User: One tyrosine on this bacterial enzyme is touched by more of the designed binder than any other target residue, so I'd like to understand the site around it. These are the two chains.
Target, 2,3,4,5-tetrahydropyridine-2,6-dicarboxylate N-acetyltransferase: MPERAIHGLFKRALQTLARVAPGAKSLRVTLHRWRGVTIGEGAWIGYDVILETSRPHLVRIGARSVISIRAMFVAHFRGAEGITVEDDVFIGPGAIILPNVTIGRGAVVTAGSVVSSSVPPMTVVQGNPARPIAMCGVTLAGDHTLAAFYRSLRPIKKAPRAER
Starting binder, 75 residues: GDDFDDDDFDEDIRPFLFLNSLLRQMYDALDDFDDDDEEYEKVFEQMFDQAEEFFDENNIAFGQTVREFFEANFQ

The predicted pose of the binder on its target:
Amino acid sequence: MPERAIHGLFKRALQTLARVAPGAKSLRVTLHRWRGVTIGEGAWIGYDVILETSRPHLVRIGARSVISIRAMFVAHFRGAEGITVEDDVFIGPGAIILPNVTIGRGAVVTAGSVVSSSVPPMTVVQGNPARPIAMCGVTLAGDHTLAAFYRSLRPIKKAPRAER
Amino acid sequence: GDDFDDDDFDEDIRPFLFLNSLLRQMYDALDDFDDDDEEYEKVFEQMFDQAEEFFDENNIAFGQTVREFFEANFQ
């Protein structure tokens, strides 16, 4: 068996284990770090999260960021620059992060969104494809309360409509 | 504490699905181009009131962090 094939099987086995292992801030994080994912201090990796099956080194996750249940990161397309999640980012349940994006500090990817373009800091994105829908004044993933986060939301101004 | 106690397979995602709905509602409620800060403030206050009501009706403490919420849910 070629040495490269054995390493690939090992990395895939570790991701399978990390998907179901307990310890969102401990064992699950450790297993992904062993796979080659860069993960900052205090990150939360939800149950059944997929952090790039074949090229885990293309994924970087910043400090205190929350990757919610069943989020999926796909970073391995040809020419991929990878995926960078900055500090204090919240990735909502079931979100899909596509190659070649940076998700800025304190940004929020809402549940089920598909991110195909980089997200500015402190910006809330929603949809498929995900588009900015609000700004936030405090982080959802950090040490602020849910109430403080909701109080900090600001709408994004729309383009003017034609005269009505 | 040891995080191994949180081997629950179901994060409670209701607050984050509600967030989706609320943000869409807010976006749809505002005029496309409107410099009226009073209208923005009214929609903003309604949004916060709806969030407070949602959390109260579901017995979820609005004054906690996301991490505290997840950790309480896994006990």
What surrounds that tyrosine, and what will "better" mean here?

Reply: It is the target's Y150. In the starting complex, the binder's L19 and L22 from helix 2, F48, A51 and F55 from helix 3, and F62 from a loop all pack against it. Poses and rankings alike are computed here; nothing has been measured. "Better" means a better predicted ranking than the template, which is the best design so far. A mutant that ranks better becomes the new template.

User: Start with helix 2 of the binder. What does the mutant L23N do?

Reply: L23N is predicted to be strongly damaging, so the template stays as it is. The binder's L23 packs on the target's I133. With N23, the model no longer settles on a reliable complex. The likely reason is polarity: an amide is a poor replacement for a greasy side chain against isoleucine.

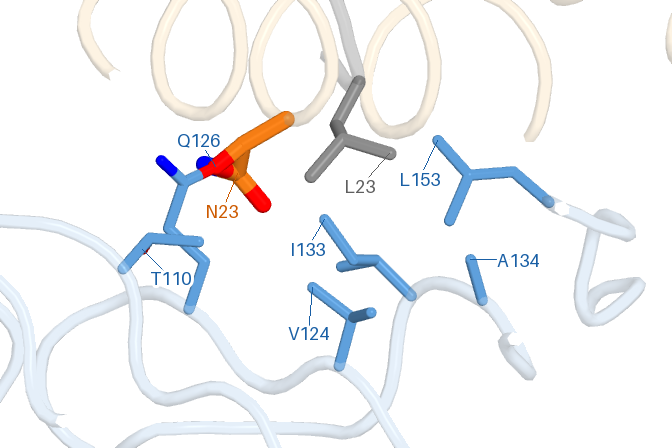
L23N, with the target's I133, V124 and L153 among the residues drawn; old side chain gray, new one orange, target residues blue. The close-ups each come from a single predicted structure, whose polar contacts are dashed; a bond that most other predictions lack is treated as absent in the text.

User: On helix 3, what about F44Y, which keeps the ring and adds a hydroxyl?

Reply: It ranks far worse than the template and is not kept. F44 packs on the target's R151, L153 and R154, while the Y44 mutant has no dependable predicted placement. The change is small, and the contacts don't explain so large a fall.

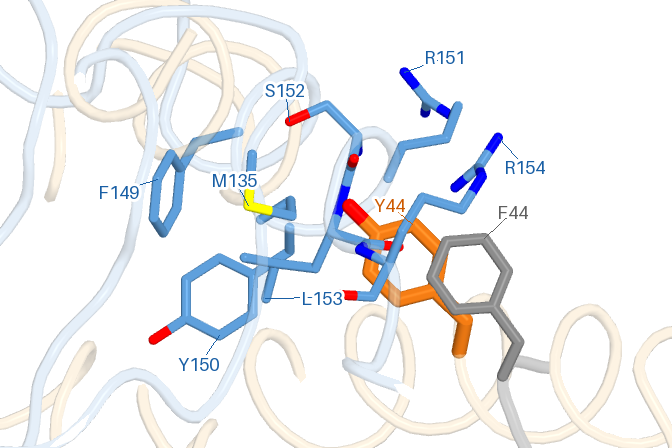
F44Y laid onto the earlier design's pose, with the target's R151, L153 and R154 among the residues drawn.

User: Now a double mutant: D6F in helix 1 with T65K in the loop before helix 4.

Reply: Predicted affinity falls sharply, and neither mutation is carried forward. D6 sits only at the edge of the target's G23, A24 and W44, whereas T65 packs on the target's D143. Neither new side chain can be placed with confidence. Since the two mutations come together, the damage can't be assigned to one of them.

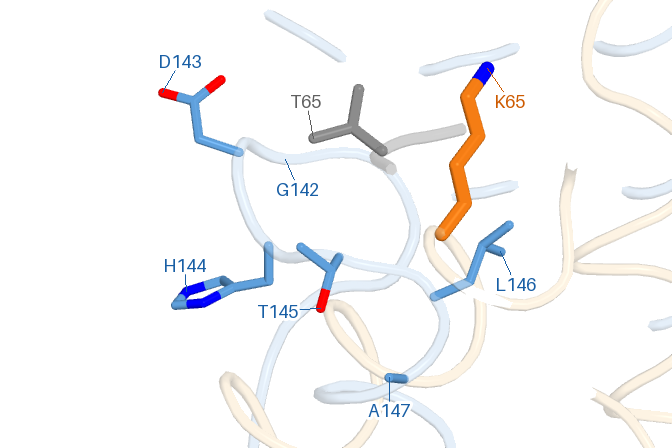
T65K laid onto the earlier design's pose, with the target's D143 and H144 among the residues drawn.

User: And L19Q in helix 2 together with F70Y in helix 4?

Reply: This mutant is predicted to be strongly damaging, and the template is unchanged. L19 packs on the target's F149 and Y150, and F70 packs on the target's W44. The model loses a trustworthy pose for both replacements. Putting a polar amide beside two aromatic residues is a plausible problem, but this pair alone can't separate it from F70Y.

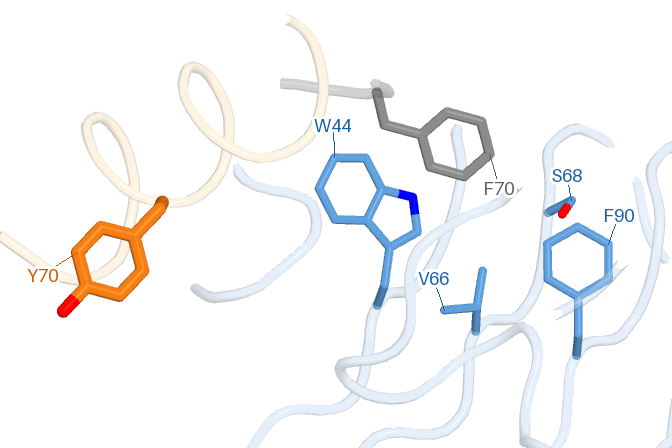
F70Y laid onto the earlier design's pose, with the target's W44, V66, S68 and F90.

User: What if F4V in helix 1 is paired with F55W in helix 3?

Reply: The pair ranks worse, though not drastically so, and is set aside. V4 no longer holds the target's P22 and L27, which F4 packed on. W55 keeps F55's packing on the target's L146 and Y150, and adds a hydrogen bond to Y150. Elsewhere, the binder's E11 loses its hydrogen bonds to W44 and to the backbone of I69. The added bond evidently doesn't make up for the rest, but the blame can't be divided between the two mutations.

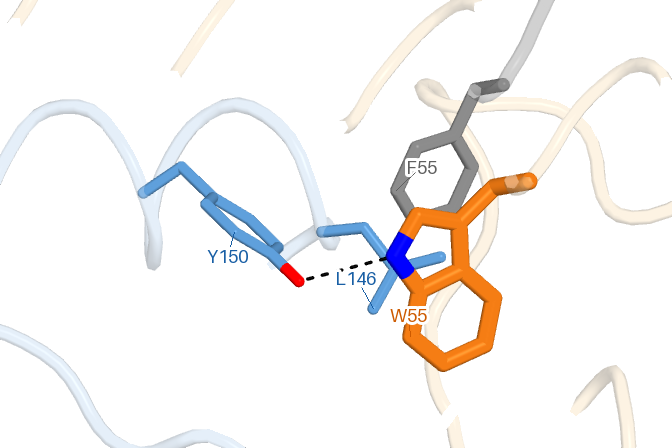
F55W, with the target's L146 and Y150.

User: Back to helix 4: V66L, one greasy side chain for a slightly longer one?

Reply: V66L is predicted to be advantageous and joins the template. The binder's V66 packs on the target's F90 and L140; L66 keeps both and also reaches L146. The extra nonpolar reach probably helps, even though R67 loses a hydrogen bond to the backbone of A141 and E71 loses its packing on W44.

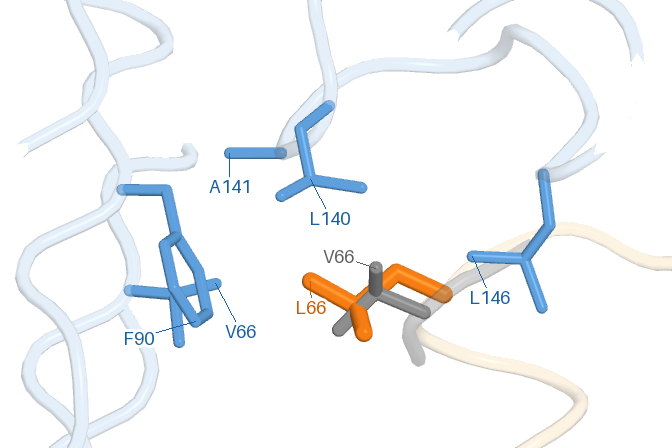
V66L, with the target's F90, L140 and L146 among the residues drawn.

User: Position 44 again, this time as F44T. Does losing the ring matter?

Reply: The mutant ranks better, and T44 is carried forward. In the current template, F44 packs on the target's R154 and P155; T44 keeps only R154. The binder's E71 regains its packing on W44, but D8 loses a salt bridge with R28. These mixed changes don't account for the gain. They suggest only that a large aromatic side chain isn't required here.

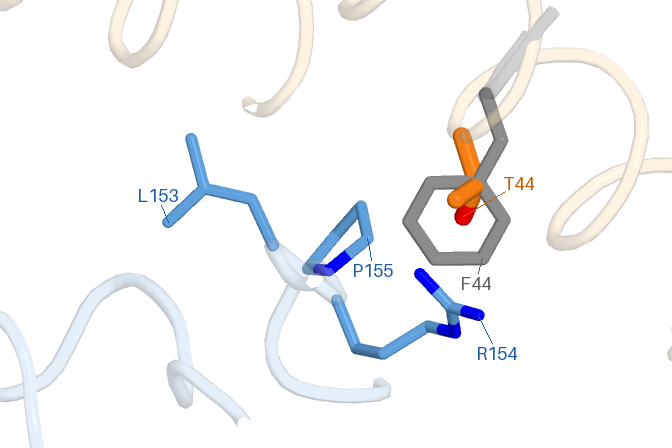
F44T, with the target's L153, R154 and P155.

User: At the very end of the chain, what does Q75P do?

Reply: It is predicted to be tolerated, with no real change in rank, so the template keeps Q75. That glutamine only brushes the target's G23 and R28, and P75 makes no lasting contact at all. A side chain that contributes so little is probably easy to replace.

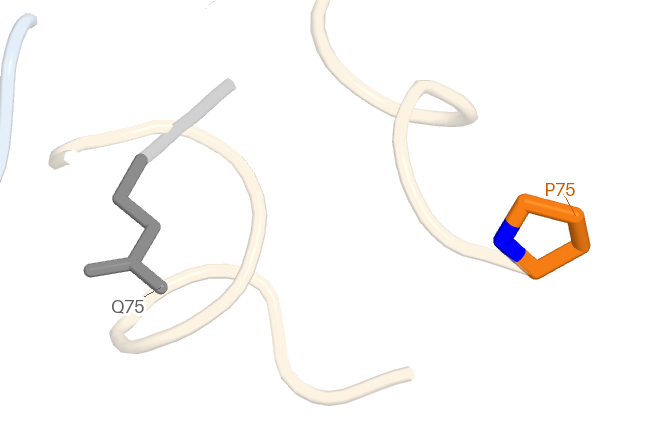
Q75P, with the old binder laid onto the new pose; no target residue is close enough to be drawn.

User: Can we test position 19 by itself, with L19N?

Reply: Predicted affinity falls steeply, and L19 stays. The leucine's packing on the target's F149 and Y150 is replaced by an asparagine the model can't place reliably. This time no second mutation clouds the result. It supports the idea that a polar amide doesn't suit this aromatic patch.

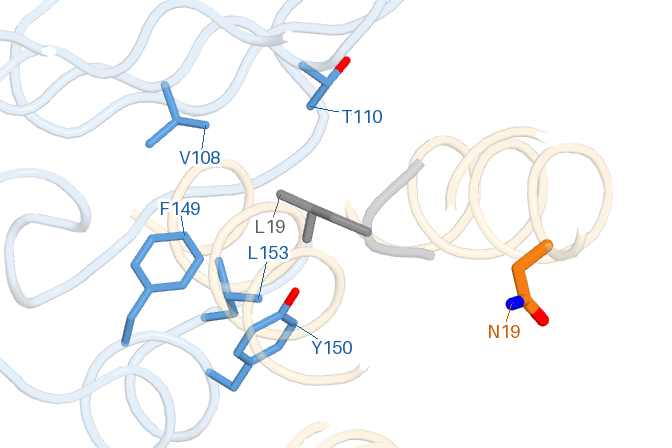
L19N laid onto the earlier design's pose, with the target's F149 and Y150 among the residues drawn.

User: What about F16N, also on helix 2?

Reply: F16N ranks far worse, and the template is retained. F16 packs on the target's F90 and P93, and no convincing pose survives with N16. Swapping a large aromatic side chain for a small polar one likely gives up nonpolar contact that this spot needs.

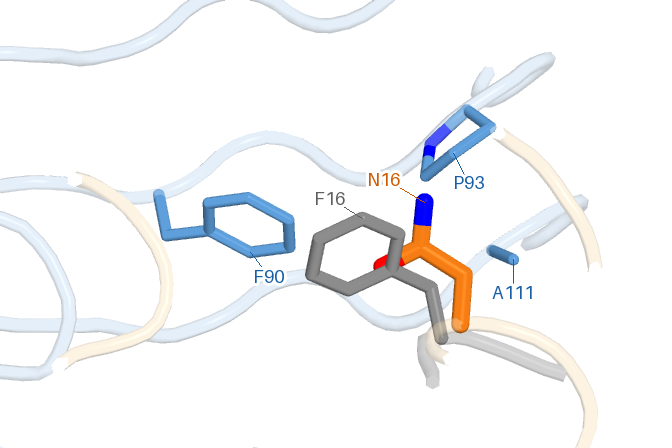
F16N laid onto the earlier design's pose, with the target's F90, P93 and A111.

User: On helix 3, is there room to enlarge a small residue, as in A51L?

Reply: The mutation is predicted to be strongly damaging, so A51 remains. Here the model does give a pose, and L51 still packs on the target's Y150, just as A51 did. But the binder's F18 and L22 lose their own packing on Y150, and E11 loses I69. The larger side chain probably crowds its neighbors around the tyrosine.

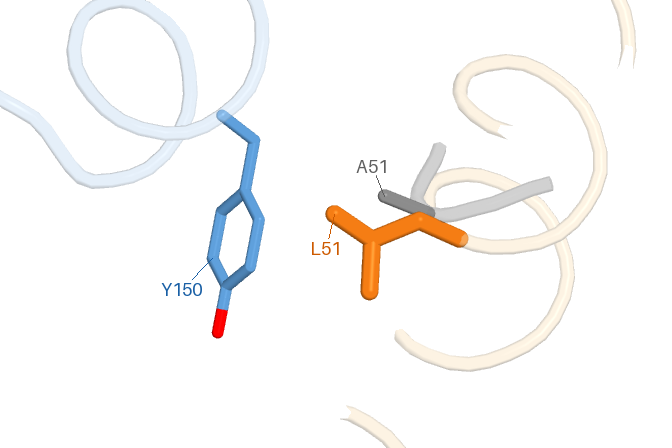
A51L, with the target's Y150.

User: Next, F16G combined with Q64E in the loop before helix 4?

Reply: The double mutant ranks far worse and is dropped. F16 packs on the target's F90 and P93, while Q64 pairs backbone to backbone with L146. Neither replacement has a pose worth trusting. Glycine has no side chain to cover F90 and P93, which fits the F16N result, but the share due to Q64E is unknown.

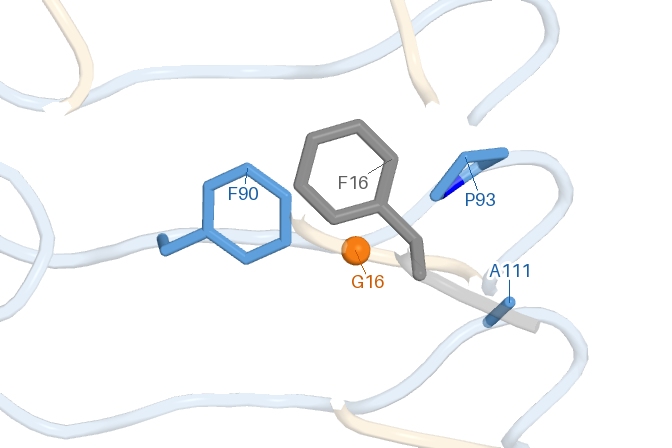
F16G, with the target's F90, P93 and A111.

User: Does helix 2 accept Y27H?

Reply: Y27H is predicted to be tolerated, ranking level with the template, which therefore keeps Y27. H27 still packs on the target's I133 and K158, though the hydrogen bond from this residue's backbone to K158 is gone. Histidine is also a flat aromatic residue, which may be why the packing persists.

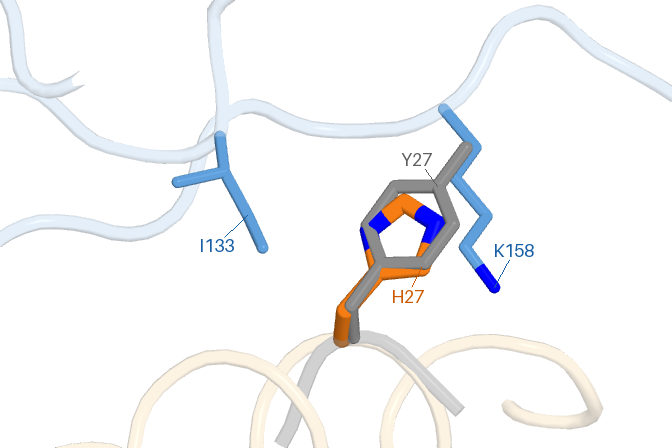
Y27H, with the target's I133 and K158.

User: In the loop after helix 2, what about D35P?

Reply: Predicted affinity drops heavily, and D35 is kept. D35 forms a salt bridge with the target's K157. Proline has no charge to offer that lysine, and the model finds no firm pose for the mutant. Proline also restricts the backbone, so the lost charge may not be the whole story.

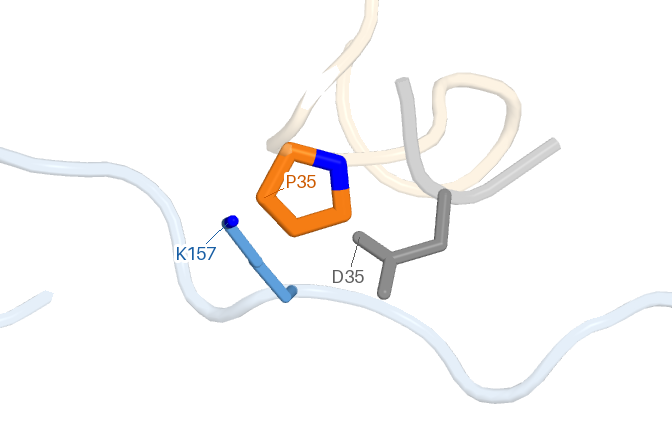
D35P laid onto the earlier design's pose, with the target's K157.

User: Another pair: L22Y in helix 2 and F70L in helix 4.

Reply: The pair ranks better, and both mutations enter the template. L22 packs on the target's Y150; Y22 does too, and adds L153. L70 keeps F70's packing on the target's W44 and V66. The binder's L23 and M26 also gain contact with L153, while L66 gives up L146. Wider nonpolar contact around L153 may contribute, but the gain belongs to the pair.

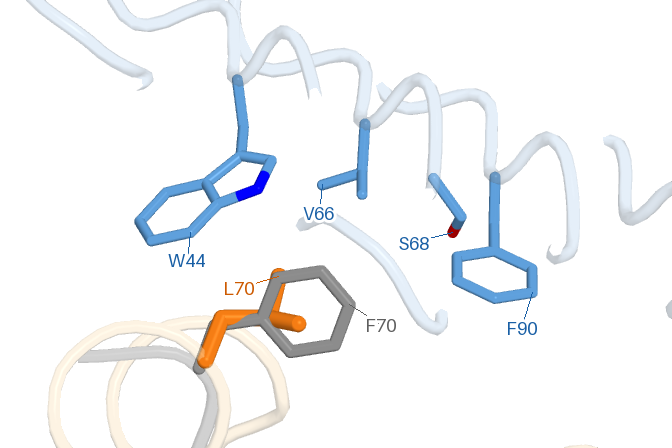
F70L, with the target's W44, V66, S68 and F90.

User: Position 65 came up earlier in a pair. What does T65L do alone?

Reply: It is predicted to be strongly damaging, and T65 stays. The threonine lies lightly against the target's G142, D143, H144, T145 and L146. L65 has no settled position in the model. A bulkier, greasy side chain probably suits this partly polar stretch poorly.

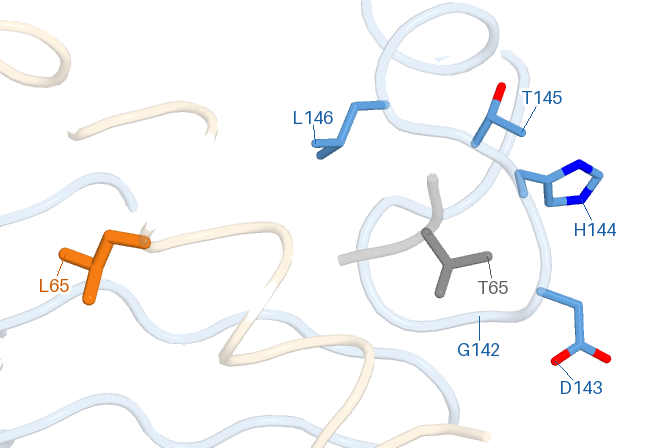
T65L laid onto the earlier design's pose, with the target's D143, H144 and T145 among the residues drawn.

User: Two residues earlier in that loop, how does G63K fare?

Reply: G63K is predicted to be tolerated, with no meaningful shift in rank, and the template keeps its glycine. Both G63 and K63 make only marginal contact with the target's T145. The new charge seems to find neither a partner nor a clash.

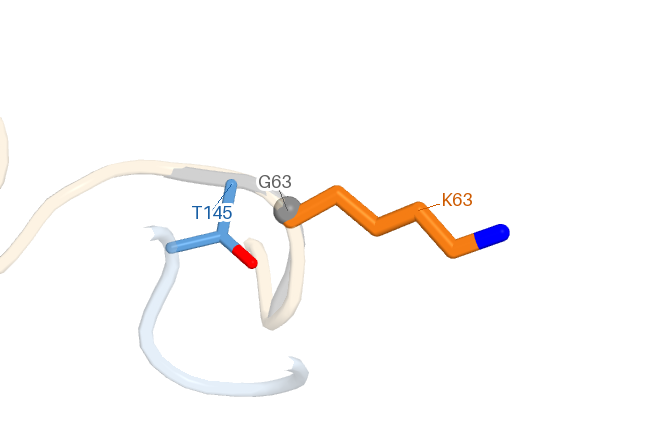
G63K, with the target's T145.

User: And I13G, at the start of helix 2?

Reply: The ranking barely moves, so the mutation counts as tolerated and I13 is left in place. I13 packs on the target's P93, a contact G13 doesn't hold. Since the binder's F16 also covers P93, the isoleucine is probably not essential there.

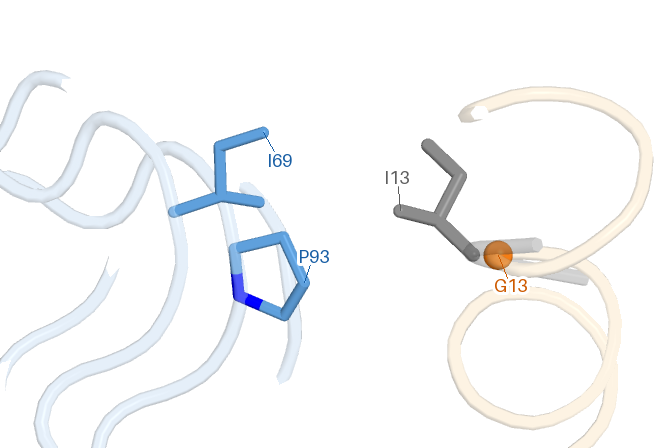
I13G, with the target's I69 and P93.

User: Last, F62W, beside the central tyrosine?

Reply: F62W is predicted to be tolerated, neither better nor worse, and the template keeps F62. W62 retains the packing on the target's L146, A147 and Y150, along with the backbone pairing to A147. Trading one large aromatic side chain for another appears to preserve what matters.

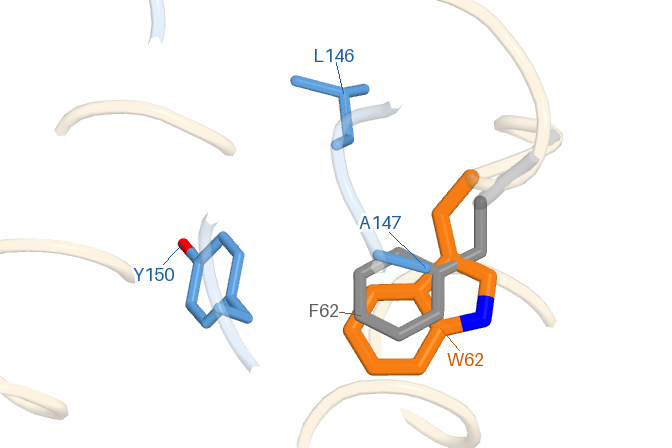
F62W, with the target's L146, A147 and Y150.

User: So which design finishes as the best?

Reply: It is the template carrying V66L, F44T, L22Y and F70L. It ranks far better than the starting design, and its interface is predicted with confidence, though whether it really binds is unknown.
Final binder: GDDFDDDDFDEDIRPFLFLNSYLRQMYDALDDFDDDDEEYEKVTEQMFDQAEEFFDENNIAFGQTLREFLEANFQ

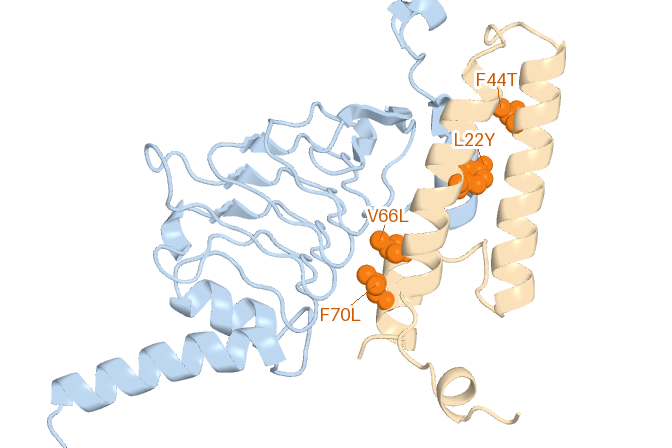
The whole final complex, target pale blue and binder pale orange, with the side chains that differ from the start as orange spheres.

User: What does this target want from a binder, then?

Reply: The predictions favor a nonpolar face on helix 2. L19 should stay greasy against the target's F149 and Y150, F16 should stay large and nonpolar over F90 and P93, and L23 should keep its packing around I133. Polar amides at these positions are best avoided.

Around Y150, size matters as well as greasiness. Position 51 favors a small alanine, while position 62 accepts either phenylalanine or tryptophan. On helix 4, leucine at 66 is favored over valine, covering F90 and L140. Tyrosine at 22 and leucine at 70 are favored as a pair; their separate contributions are unknown.

Some positions call for caution. T65 looks best left alone: leucine fails there by itself, and lysine fails alongside D6F. Proline at 35 is to be avoided, but K157 may not be the full reason, since D35's salt bridge is absent from the final predicted interface. At 44, threonine is favored and tyrosine is not, for reasons the contacts leave unclear. The F4V and F55W pair is unfavorable, without showing which mutation is at fault.

Freedom lies at the margins. Positions 13, 27, 63 and 75 each tolerate the one mutation tried there, so they are reasonable places to change the binder for other purposes. The predicted polar links from N20 to T110 and from E71 to K25 persist in the final design, but no mutation here tests them, so keeping them is simply the cautious choice.